An arginine, set in a short loop between a strand and a helix, is the most distinctive residue of this site on a DUF2282 domain-containing protein from Pseudomonadota. The binder is a nanobody, numbered sequentially along its chain. Every structure and every verdict on binding here comes from computation, not experiment.

Target: MKSFSAGAFAIIGCFLTMAASTQVNAGDCIKNQDGNVVCGKGQCATDQYGKVLCAKEGGGAMRDQHGDVKCGVGYCATDDLGQLKCSAKAGGGAATDSNGKVKCLGGCQNARQQLCEAAR

Starting nanobody: QVQLAETGGGLVQPGGARTLSCAASESILPKSDVGWYRQAPGKPRELVAEIFIDGSAEYGDSLKGRFTISRDNAANTVNLQMNNLAPEDTALYYCNADYFLGDDSEYYWGQGTQVTVSS

Here is the predicted structure of the unmutated complex.
């Protein structure tokens, strides 16, 4: 039966193993106002009322200057006007330069409340 | 040089309504996220409303559903409809355009238009 002598099957297995290793998520867990731990698939942050909101996988979450959590497709940073800018790419980084302007991998988007999910 | 201009401010009675309009001297608004901000004396500037390139909108929590932001790309304007105005809405109202240019963007600010709600 069959070894089929097929190194090709072994190669396919190796590729699947590599794909599985990319599923290690940068999810987040934090303690809510009741002392319970809640988790999300992306970064989490707590709003001014103690509610935890989380981004989707690969996304950032930050509390804005008004105490609301907003989320991005990718990770976020705050500009010198207090605006949250996020990478347009999941897992993409963002950083604020010395002039207070945010630079993002794959372009910037403004953070949106709509991109947040409730923590679980 | 791109210029933003706000119109529609002025004196309003409590409970009244106003529409503010933000216009650009060039056709940049269809490629911009556009926000309305306000600043009252002695207070920090706050976001009132933002409309994104894809047409979705978000609002500051303090507005209690009284304000609506909309985009008219044919007119190259972004409008803020304000209803049920109260004295605490008295402020200088600015528009801002965040015009996307690949991996970067350019900010443009208007000079502001004063809305005063008399008590």
């Amino acid at each position: 039966m069959k070894s089929f002598s097929a190194g090709a099957f072994a190669i396919i297995g190796c590729f699947l193993t590599m794909a599985a290793s990319t599923q290690v998520n940068a999810g987040d867990c934090i303690k809510n106002q009741d002392g319970n731990v809640v988790c999300g698939k992306g970064q989490c942050a707590t709003d001014q009322y103690g509610k935890v909101l989380c981004a989707k996988e690969g996304g950032g979450a930050m509390r804005d200057q008004h105490g609301d959590v907003k989320c991005g497709v990718g990770y976020c940073a705050t500009d010198d006007l207090g605006q949250l800018k996020c990478s347009a790419k999941a897992g993409g980084g963002a950083a604020t330069d010395s002039n207070g302007k945010v630079k993002c991998l794959g372009g910037c988007q403004n953070a949106r409340q709509q991109l947040c999910e409730a923590a679980r | 040089q791109v210029q933003l201009a706000e119109t529609g401010g002025g004196l309003v009675q409590p409970g009244g309504a106003r529409t503010l309009s933000c216009a650009a001297s060039e056709s940049i608004l269809p490629k911009s996220d556009v926000g309305w901000y306000r600043q009252a004396p002695g207070k920090p500037r706050e976001l009132v409303a933002e409309i994104f390139i894809d047409g979705s909108a978000e609002y500051g929590d303090s507005l209690k559903g009284r304000f609506t932001i909309s985009r008219d790309n044919a007119a190259n304007t972004v409008n803020l409809q304000m209803n049920n105005l109260a004295p605490e809405d008295t402020a200088l109202y600015y528009c801002n355009a965040d015009y996307f240019l690949g991996d970067d963007s350019e900010y443009y600010w208007g000079q502001g238009t004063q809305v005063t709600v008399s008590s």

Each trial mutates the incumbent, meaning the best design so far, and is compared with it.

Problem 1. How does the starting nanobody fare with F100→H in CDR3?

Solution. The mutation is predicted to be deleterious. Histidine is a smaller, more polar ring, but neither design can be placed reliably on the target, so contacts offer no explanation.

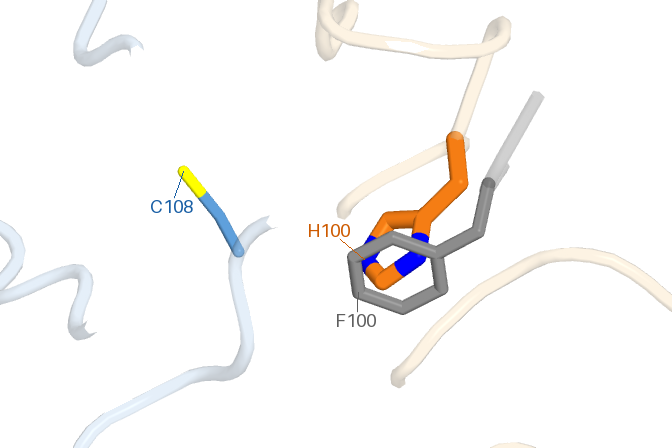
F100→H near target C108, with the old side chain gray, the new one orange and target residues blue. Each close-up shows one of several predicted models, with close polar atoms joined by dashes; the text goes by what most predictions agree on, which may be fewer bonds.

Problem 2. What does F52→E do in CDR2?

Solution. It underperforms in silico. An acid replaces an aromatic ring, and the binding position stays uncertain.

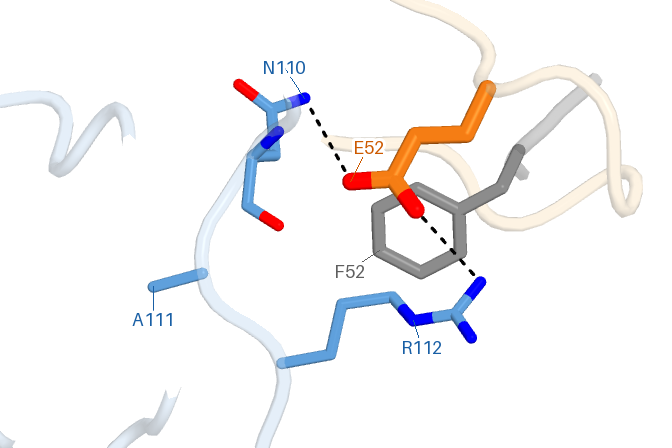
F52→E with target N110, A111 and R112.

Problem 3. How does F52→I compare with the incumbent?

Solution. It comes out behind in the prediction. Isoleucine stays hydrophobic but is branched instead of flat, and there are no dependable contacts to interpret.

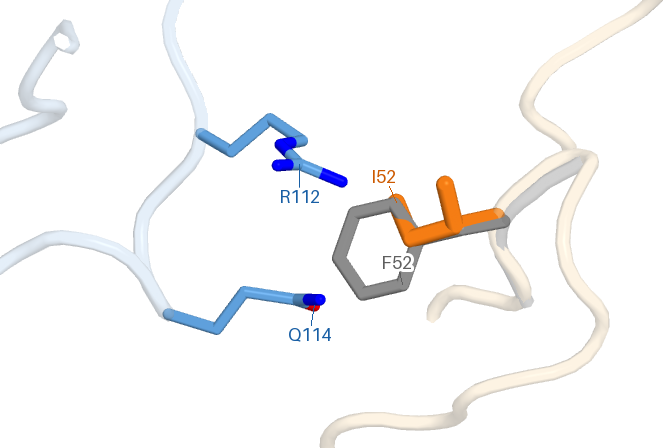
F52→I with target R112 and Q114, the old binder overlaid on the new pose.

Problem 4. What follows from D54→T/S105→E, in CDR2 and CDR3?

Solution. The modelled interaction gets weaker. One loop loses a negative charge and the other gains one. The placement remains unsettled, and neither mutation can be singled out.

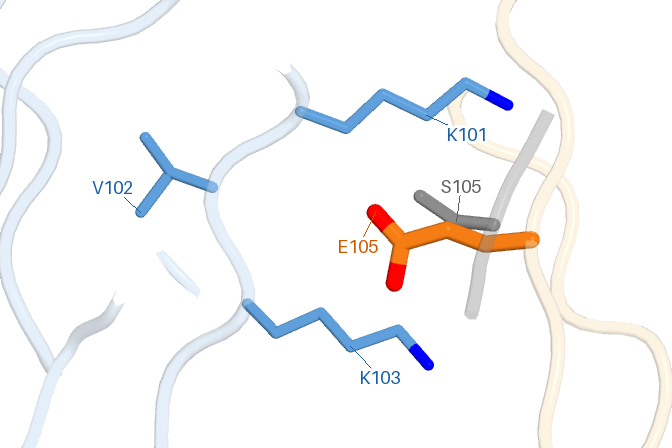
S105→E with target K101, V102 and K103, the old binder overlaid on the new pose.

Problem 5. What is the effect of S56→G in CDR2?

Solution. The variant underperforms in silico. Glycine removes a hydroxyl and frees the backbone, but without a trustworthy complex the cause is unknown.

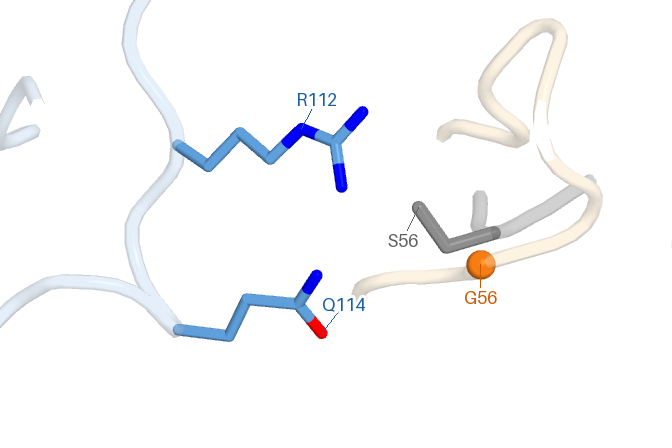
S56→G with target R112 and Q114.

Problem 6. Where does F52→Y leave the design?

Solution. It falls behind in the prediction, although tyrosine only adds a hydroxyl to the ring. Again no reliable structure explains why, and the starting nanobody remains the incumbent.

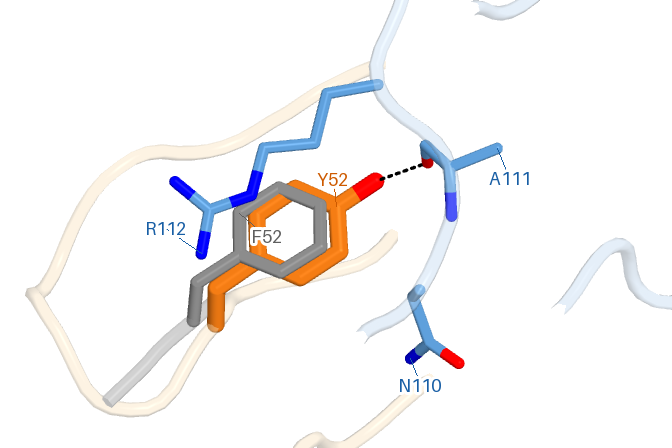
F52→Y with target N110, A111 and R112.

Problem 7. What happens with Y107→T in CDR3?

Solution. This is predicted to be beneficial, and the variant becomes the incumbent. A credible binding pose appears, with T107 just grazing target L81, Q83 and K85. Such light contact suggests that shedding tyrosine's bulk lets the loop settle, though the earlier design offers no firm structure for comparison.

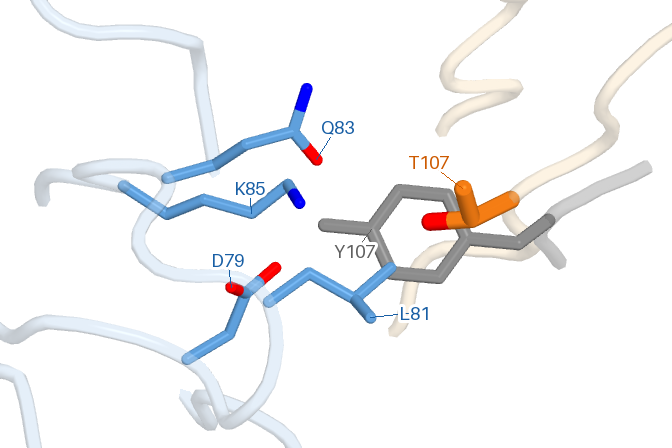
Y107→T with target D79, L81, Q83 and K85.

Problem 8. How does F52→L/T107→R, in CDR2 and CDR3, perform?

Solution. The modelled interaction gets much weaker, and the pose becomes uncertain. In the incumbent, F52 rests against target R112, and an aromatic face suits arginine's flat, charged end. Leucine lacks that face, while a long, positive R107 might crowd or repel target K85. Either mutation could be responsible.

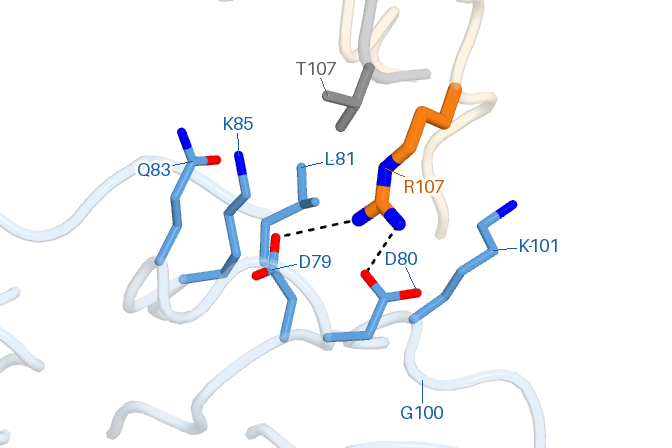
T107→R with target residues including D79, L81, K85 and K101.

Problem 9. What comes of D33→P/D104→I, in CDR1 and CDR3?

Solution. The pair is predicted to be strongly deleterious. Binder D33 lies against target N110 and hydrogen-bonds to its backbone, while binder D104 forms a salt bridge with target K103. Neither new side chain can make those polar bonds, and no dependable pose survives. The two effects cannot be separated.

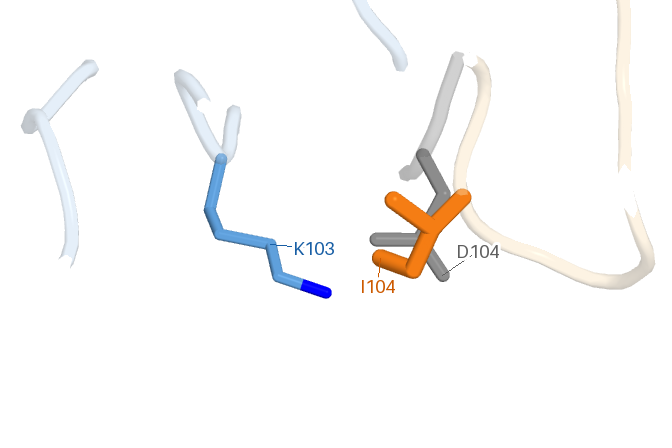
D104→I with target K103, the variant overlaid on the earlier design's pose.

Problem 10. What does E58→M do in CDR2?

Solution. It comes out far behind in the prediction. E58 sits against target R112, Q113 and Q114, hydrogen-bonding to the backbone of both glutamines and to the Q114 side chain. Methionine has similar reach but no carboxylate, and the variant loses its defined placement. Polar bonding at this helix therefore seems to matter more than filling space.

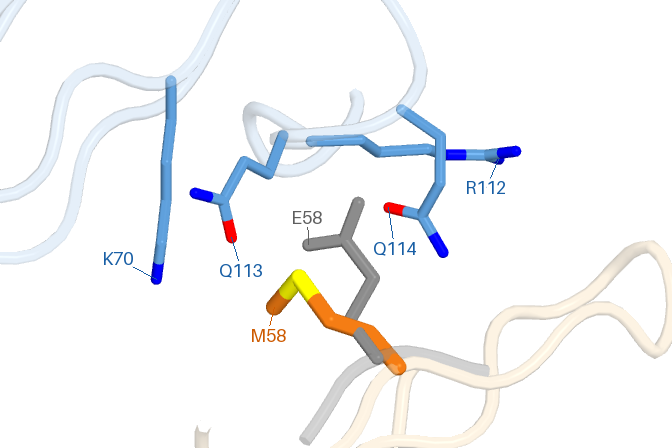
E58→M with target K70, R112, Q113 and Q114.

Problem 11. How does D33→M/F52→L, in CDR1 and CDR2, compare?

Solution. It underperforms in silico by a wide margin, with no reliable pose. The binder gives up both the aspartate bonded to target N110 and the ring against R112. These aliphatic replacements plausibly suit that polar stretch poorly, but their separate costs are unknown.

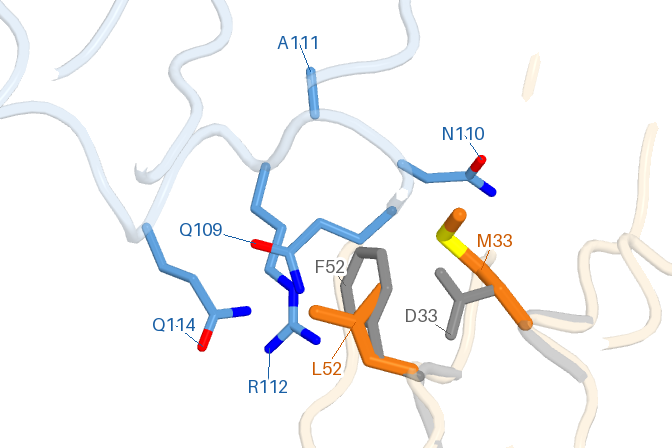
D33→M/F52→L with target Q109 through R112 and Q114, the variant overlaid on the earlier design's pose.

Problem 12. What is the result of F52→Y/G102→Y, in CDR2 and CDR3?

Solution. The modelled interaction weakens sharply, and the placement turns doubtful. Binder G102 only brushes target G107 and C108, where a large ring may not fit. Yet F52→Y, which alters the ring against target R112, is also unfavorable alone in the starting nanobody, so G102→Y cannot take all the blame.

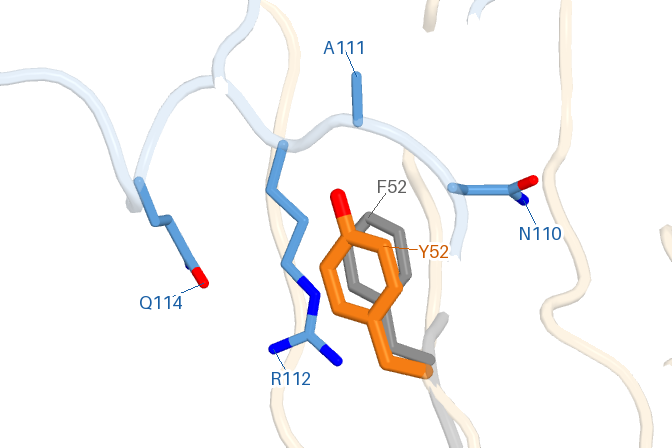
F52→Y with target N110, A111, R112 and Q114.

Problem 13. How does F100→L in CDR3 fare?

Solution. It is predicted to be deleterious. F100 nestles against target K85, C108 and Q109, whereas the leucine variant has no settled pose. A flat ring may fit this surface better than a branched chain.

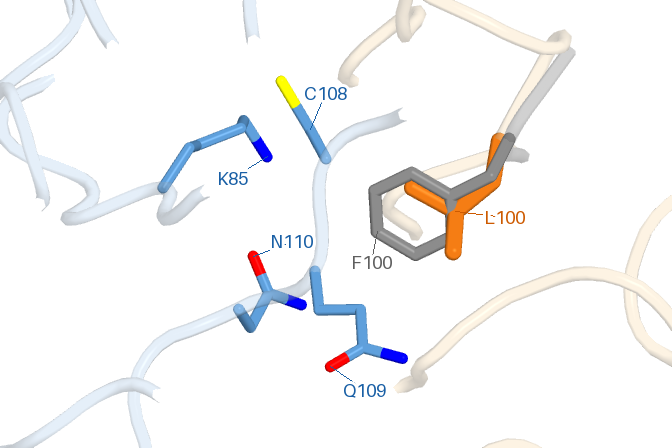
F100→L with target K85, C108, Q109 and N110.

Problem 14. What does F100→H do in the incumbent carrying T107?

Solution. It comes out far ahead in the prediction and becomes the incumbent. H100 keeps the ring's contact with target C108 and Q109, leaves K85, and adds a hydrogen bond to N110. Other binder residues adjust: D98 loses its salt bridge with K85 but now touches and hydrogen-bonds to target Q83, Y37 loses its bond to Q83, and S105 gains one to K85.

A compact, polar ring seems to suit these surroundings. The same mutation is unfavorable in trial 1, so its predicted value depends on the background, which differs only by Y107→T.

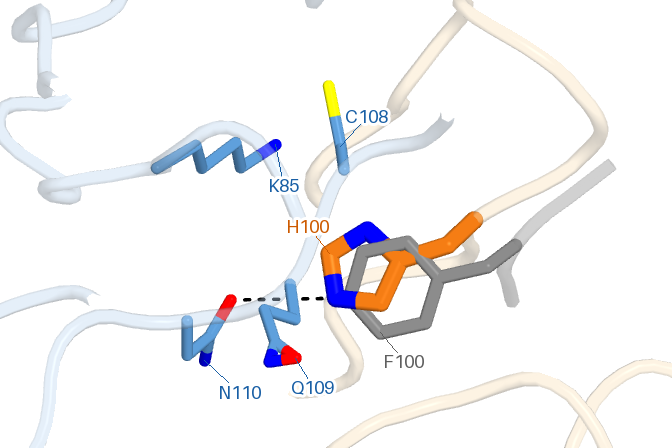
F100→H with target K85, C108, Q109 and N110.

Problem 15. What follows from A57→T/D98→S, in CDR2 and CDR3?

Solution. The pair outperforms the incumbent in silico, and both mutations are kept. T57, like the alanine, only skims target Q114. S98 retains a hydrogen bond to target N110 but gives up aspartate's bond to Q83 and its close fit against Q83, K85 and N110. Binder N96 also loses a bond to Q83, and H100 its bond to N110. These losses do not explain the gain, and neither mutation is tested alone.

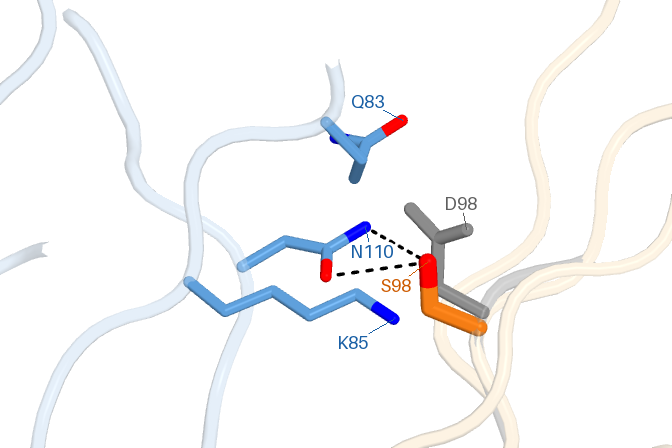
D98→S with target Q83, K85 and N110.

Problem 16. What happens with D33→Y/D104→G, in CDR1 and CDR3?

Solution. The modelled interaction gets weaker. The nanobody adopts a different pose, with Y33 against target Q83 instead of N110. G104 makes no lasting target contact, so the salt bridge to K103 is gone. This trial cannot apportion the cost.

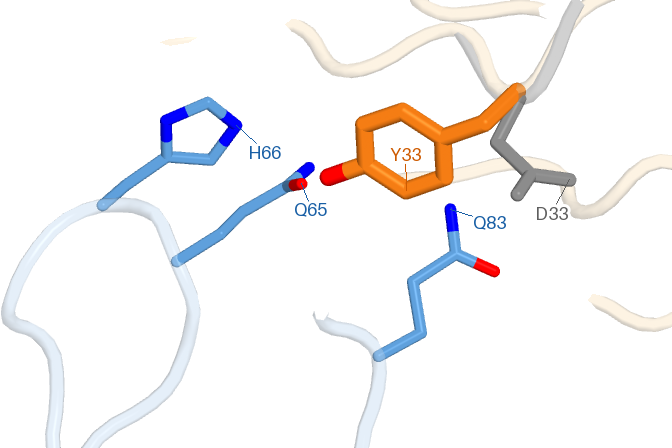
D33→Y with target Q65, H66 and Q83, the old binder overlaid on the new pose.

Problem 17. How does D33→Y perform by itself?

Solution. It is predicted to be strongly deleterious, and the pose again differs from the incumbent's. Y33 lies against target Q109 and N110 and hydrogen-bonds to N110, but aspartate's bond to that residue's backbone is lost. The small acid probably helps position the nanobody in a way tyrosine cannot. Since the drop is larger than in trial 16, that trial does not show D104 to be essential.

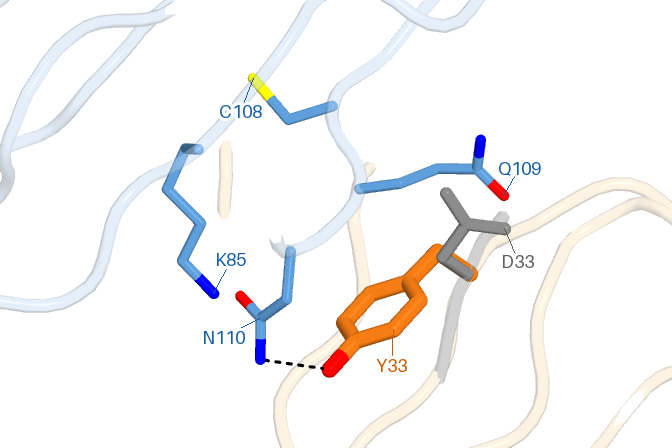
D33→Y with target K85, C108, Q109 and N110, the old binder overlaid on the new pose.

The best design overall comes from trial 15 and carries A57→T/D98→S/F100→H/Y107→T. It far outperforms the starting nanobody in silico, and its interface is modelled with confidence.

Final nanobody: QVQLAETGGGLVQPGGARTLSCAASESILPKSDVGWYRQAPGKPRELVAEIFIDGSTEYGDSLKGRFTISRDNAANTVNLQMNNLAPEDTALYYCNASYHLGDDSETYWGQGTQVTVSS

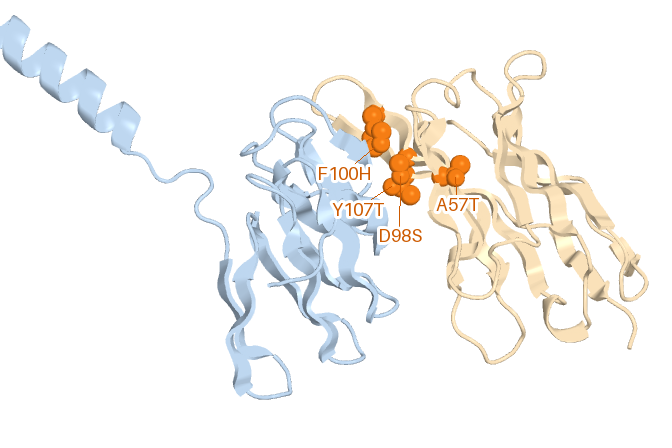
The final complex, with the target pale blue, the binder pale orange and side chains that differ from the start as orange spheres.

The predictions favor a largely polar binder gathered around target N110 and R112. N110 takes hydrogen bonds from binder D33, E50 and S98. R112 meets the F52 ring, a salt bridge from D54 and a hydrogen bond from S56, while E58 bonds to the adjoining Q113 and Q114. Single mutations most clearly support a short acid at 33 and glutamate at 58. Phenylalanine is preferred at 52, although its isolated tests all lack a reliable pose.

In CDR3, the predictions favor small threonine at 107, which finally hydrogen-bonds to target D79 and K85 and touches L81. With that in place, they favor histidine at 100, against target C108 and Q109. The loop also offers acids and a hydroxyl to the target's lysines: D104 to K103, E106 to K101 and S105 to K85. Binder D103 bonds to the backbone of target C104, G106 and G107, and the backbone of framework R45 bonds to target H66. These supporting contacts are not individually tested.

The predictions argue against tyrosine at 33 or 107, methionine at 58 and leucine at 100, and, less firmly, against replacing F52, removing the S56 hydroxyl or adding bulk at 102.